The target is a tetratricopeptide repeat protein from Archaea.

Target sequence: MLHKDMQKHEIEDALADKGDFVKIERLTSFLKEELPIDIKKFVYLKLAELYEKTGMLVDSAKMYDNAALISIAFSEKIKHYVKETELHIKAGHFDMAEESMKKAMGNANVVEKNEIYITIKDFYKRQAEAYERDIRRGHAARIYEKVLEMNISDLERLEIRKKLLVLYEKLGRFKEYKLLKGLDNGNP

Starting nanobody, numbered sequentially along the chain: QVQLVESGGGSVQAGGSLRLSCAASGQTYSIVAFGWFRQAPGKEREGVAALVELNGRTYYADSVKGRFTVSLDNAKNTVYLQMNSLKPEDTALYYCAASTFFSSSYLNPSKYDYWGQGTQVTVSA

All structures and outcomes here are computed, and none has been confirmed by experiment.

## Mutant 1

Does E53Y/Y106H compromise binding relative to the starting design?

Prediction: Yes, it does. Glu53 in the binder's CDR2 forms a salt bridge with target Lys79, which neutral tyrosine cannot reproduce, while Tyr106 in CDR3 only grazes target Glu115. The mutant has no reliable pose, and either mutation could be responsible.

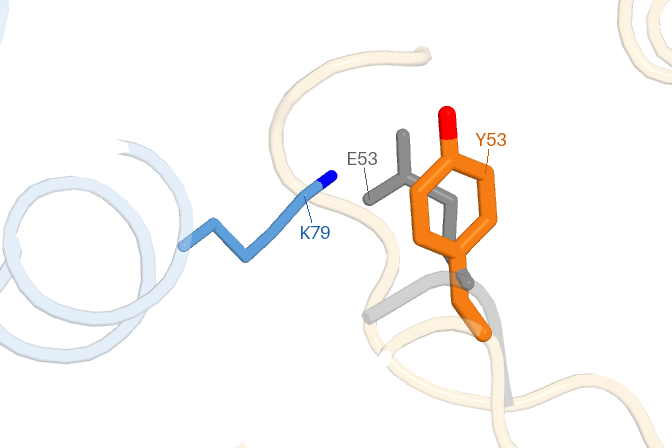
E53Y beside target Lys79, with the old side chain gray, the new one orange and target residues blue. Only one of the repeated predictions is pictured each time, with dashes for its possible hydrogen bonds; a bond that most other predictions lack is treated as absent in the text.

## Mutant 2

Is binding tighter or looser after L54V/F102L?

Prediction: Much looser. Leu54 in CDR2 rests against target Lys79, Val82 and Thr119, and Phe102 in CDR3 against target Ser75, Ile78, Glu112 and Glu115. No dependable pose emerges, possibly because the smaller side chains leave this surface underfilled.

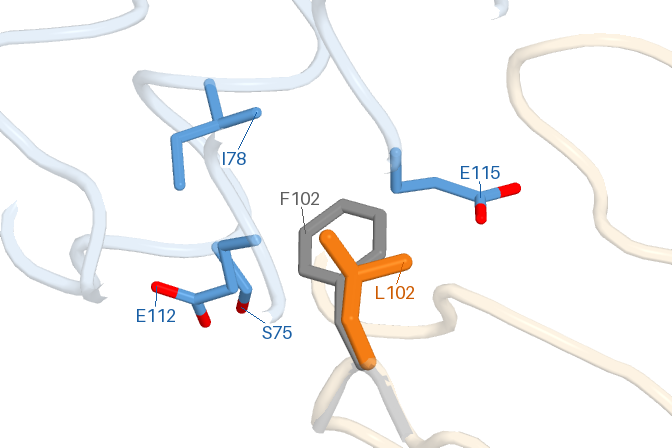
F102L overlaid on the earlier pose, with target Ser75, Ile78, Glu112 and Glu115.

## Mutant 3

Is Q27N/E53Q bad news for binding?

Prediction: No, it is good news. Position 27 in CDR1 goes from no stable contact to brushing target Glu76, and Gln53 replaces the salt bridge to target Lys79 with a hydrogen bond. Binder Thr100 and Phe102 lose their contacts with target Ser75. These changes do not readily explain the gain. This becomes the working design.

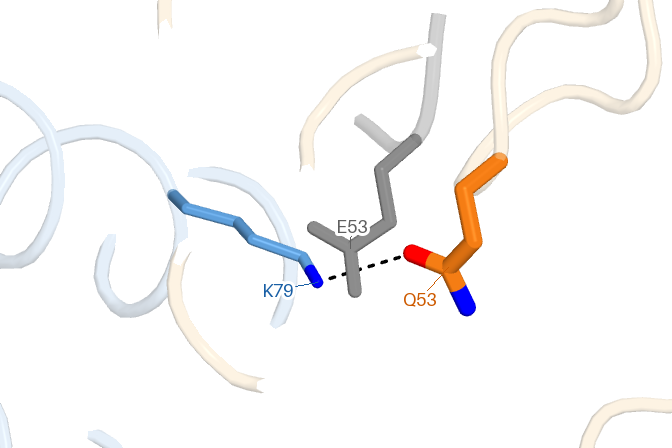
E53Q beside target Lys79.

## Mutant 4

Is complex formation favored or disfavored by Y29L/R57K?

Prediction: Strongly disfavored. Tyr29 in CDR1 lies against target Leu45, and its backbone hydrogen-bonds to target Lys79. Arg57 in CDR2 forms a salt bridge with target Asp122. Leucine loses the ring, and lysine keeps the charge without the branched guanidinium group. Either loss might matter, but the pose is too uncertain to tell.

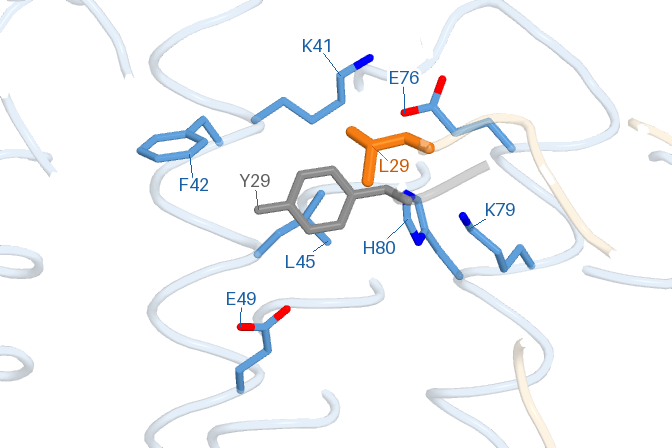
Y29L among target residues including Leu45, Glu49 and Lys79.

## Mutant 5

Is I31Y/R57N affinity-enhancing, affinity-reducing or neutral?

Prediction: Sharply affinity-reducing, with no trustworthy pose. Ile31 in CDR1 bonds to target Lys79 through its backbone, which a bulky tyrosine might displace. Short, neutral Asn57 cannot maintain the binder's salt bridge to target Asp122.

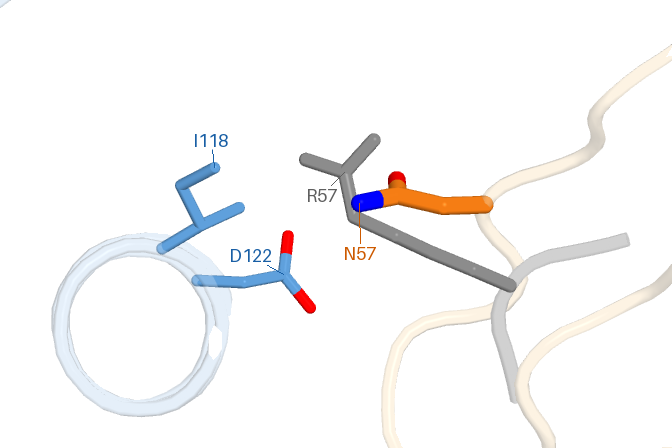
R57N with target Ile118 and Asp122.

## Mutant 6

Does Y29L/G56K compromise binding relative to the working design?

Prediction: Yes. Binder Leu29 retains the contact with target Leu45 and the backbone bond to target Lys79. In CDR2, Gly56 has no stable contact, whereas Lys56 skims the like-charged target Arg126, and Leu54 loses its packing against target Lys79. The loss is milder than with Y29L/R57K, hinting that Arg57 matters.

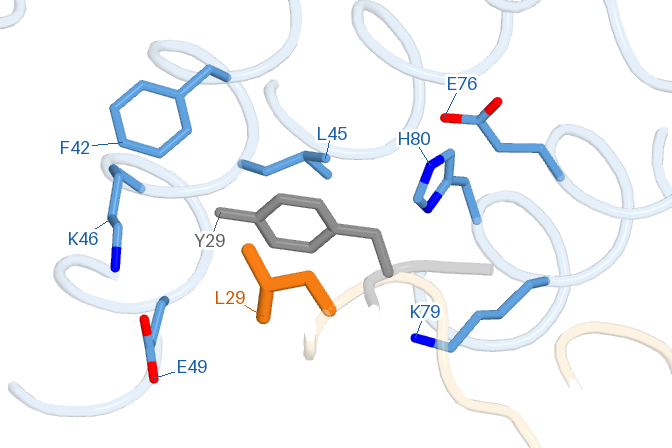
Y29L near target Phe42, Leu45, Glu49 and Lys79.

## Mutant 7

Does Y29K/S103T make binding tighter or looser?

Prediction: Far looser, and the pose is unresolved. The binder's Tyr29 ring, which lies against hydrophobic target Leu45, gives way to a flexible, charged chain. Ser103 in CDR3 has only a glancing contact with target Glu115, so position 29 is the likelier, though unproven, cause.

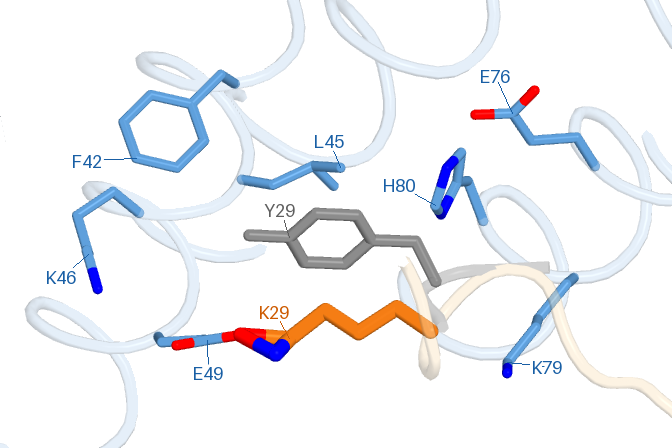
Y29K with target Leu45, Lys46, Glu49, Lys79 and their neighbors.

## Mutant 8

Would V52N be bad news for binding?

Prediction: No, good news. Val52 in CDR2 makes no lasting contact, whereas the Asn52 amide hydrogen-bonds to target Glu115 and Thr119, plausibly explaining the gain. Binder Tyr29 and Asn55 gain packing against target Glu49 and Asp122, respectively, while binder Leu54 leaves target Val82. The working design adopts V52N.

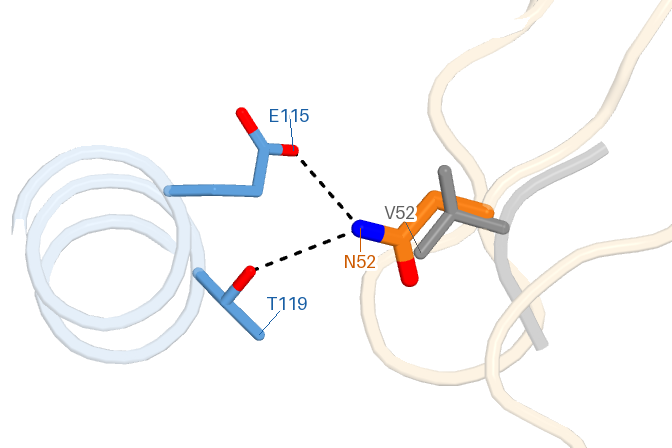
V52N with target Glu115 and Thr119.

## Mutant 9

Does S30N/R57Y favor or disfavor complex formation?

Prediction: It heavily disfavors it. Ser30 in CDR1 lightly touches target Glu76 and Lys79; Asn30 packs against Glu76 and makes a backbone bond to target Ser75. Binder Tyr57 offers target Asp122 a hydrogen bond in place of arginine's salt bridge. The pose shifts, and binder Tyr29 loses target Glu49. The new contacts apparently fail to offset these losses.

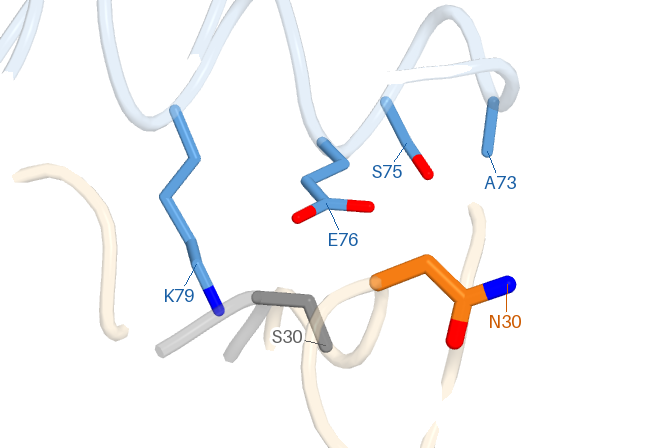
S30N with target Ala73, Ser75, Glu76 and Lys79.

## Mutant 10

Does L54Q/F102M enhance affinity, reduce it or leave it alone?

Prediction: It greatly reduces it. In the working design, binder Leu54 meets target Lys79, Lys83 and Phe123, while binder Phe102 covers a patch including target Ile78, Val82 and Ile116. Polar glutamine and flexible methionine probably suit these largely nonpolar contacts less well, though no credible pose is available to check.

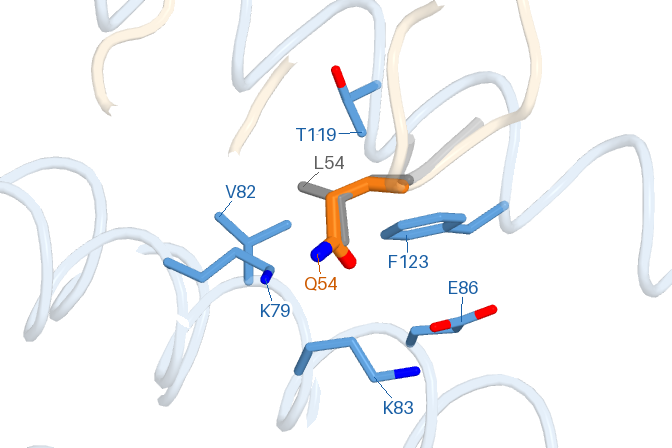
L54Q overlaid on the earlier pose, near target Lys79, Val82, Lys83 and Phe123.

## Mutant 11

Is binding compromised by Y29V/V32I?

Prediction: Yes, severely. Binder Val29 keeps the contacts with target Leu45 and Lys79 but loses tyrosine's packing and hydrogen bond with target Glu49. In CDR1, Ile32 presses against target Ser75 and Lys79, where valine only brushes Lys79. CDR2 contacts also rearrange: Leu54 trades target Lys83 and Phe123 for Val82, and Asn55 bonds to target Thr119 instead of Asp122.

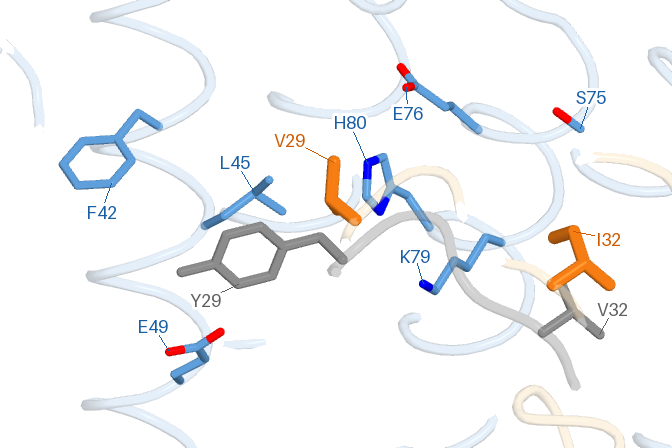
Y29V/V32I with target residues including Leu45, Glu49, Ser75 and Lys79.

## Mutant 12

Tighter or looser binding after T100F?

Prediction: Neither, really. Threonine and phenylalanine at this CDR3 position both just graze target Ser75, so the ring seems to find little to grip. Binder Gln53 regains a hydrogen bond to target Lys79 without clear benefit. The working design keeps Thr100.

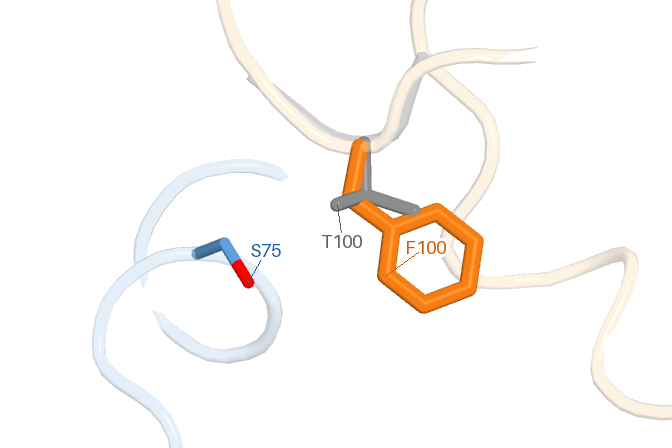
T100F beside target Ser75.

## Mutant 13

Does Q53E/F101A spell bad news for binding?

Prediction: No, the news is good. Binder Glu53 restores the salt bridge to target Lys79, which Gln53 only skims in the working design. In CDR3, Phe101 lies against target Ser75, whereas Ala101 lightly touches target Glu112. The charge pair, the reduced bulk or both may help, and both mutations carry forward.

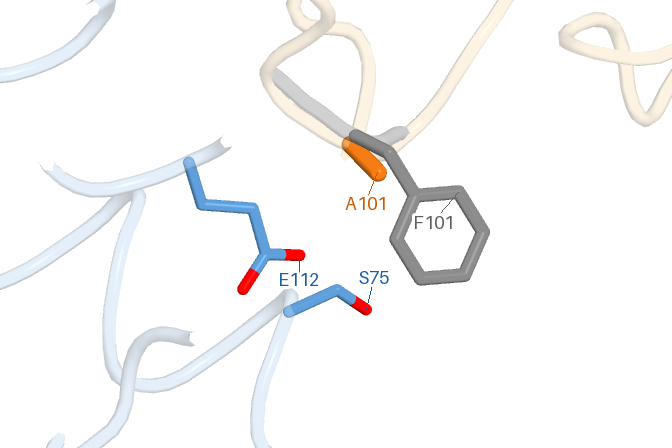
F101A with target Ser75 and Glu112.

## Mutant 14

Is the complex favored or disfavored by Y29V alone?

Prediction: Disfavored. Binder Val29 preserves the packing against target Leu45 and the backbone bond to target Lys79, but gives up target Phe42 and Glu49, including the hydrogen bond to Glu49. This single mutation suggests that tyrosine's reach and hydroxyl are useful, consistent with every earlier replacement here.

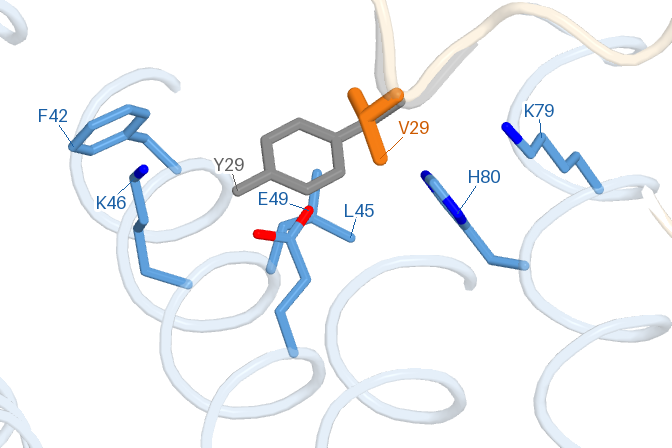
Y29V with target Phe42, Leu45, Glu49, Lys79 and nearby residues.

## Mutant 15

Is N52V/S104G affinity-enhancing, affinity-reducing or neutral?

Prediction: Affinity-enhancing. Restoring binder Val52 removes a hydrogen bond to target Thr119. In CDR3, Ser104 brushes target Val111 and Glu115, and Gly104 only Glu115. Binder Tyr106 now packs against and hydrogen-bonds to that glutamate, while binder Phe102 leaves target Glu112 and Glu115, and binder Leu54 regains target Val82. Since V52N helps on its own earlier, glycine may be letting the loop settle differently, but its effect is not isolated. Both mutations are kept.

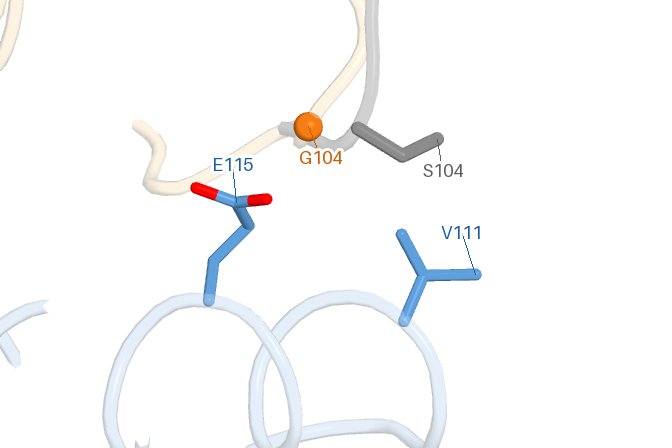
S104G with target Val111 and Glu115.

## What the target wants

Mutant 15 is the best design overall, predicted to bind far better than the start, with a confidently modelled interface. After the reversions at positions 52 and 53, its net mutations are Q27N/F101A/S104G.

Final sequence: QVQLVESGGGSVQAGGSLRLSCAASGNTYSIVAFGWFRQAPGKEREGVAALVELNGRTYYADSVKGRFTVSLDNAKNTVYLQMNSLKPEDTALYYCAASTAFSGSYLNPSKYDYWGQGTQVTVSA

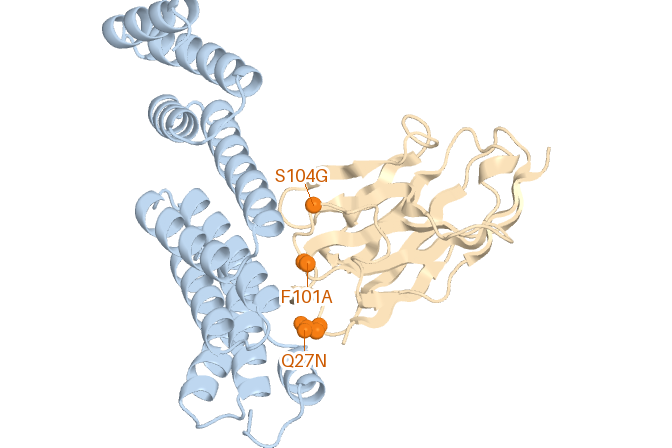
The final complex, with the target pale blue, the binder pale orange and side chains that differ from the start as orange spheres.

The predictions favor a binder that surrounds Lys79 on the target's helical surface, using backbone hydrogen bonds from positions 29 and 31, packing from Val32 and a salt bridge from Glu53, although glutamine is also tolerated there. They favor tyrosine at binder position 29 against target Leu45, and hydrophobic bulk from Leu54 and Phe102 over target Ile78, Val82, Ile116 and Phe123. Around this core, binder Arg57 and Asn55 engage target Asp122, and binder Tyr106 bonds to target Glu115.

Small residues at binder positions 101 and 104 accompany predicted gains, while extra bulk at 100 adds nothing evident. The changes to avoid are replacing Tyr29 or Arg57 and substituting smaller, more polar or more flexible side chains for Leu54 and Phe102. Of these four positions, only 29 is tested alone, so the case for the others is less certain.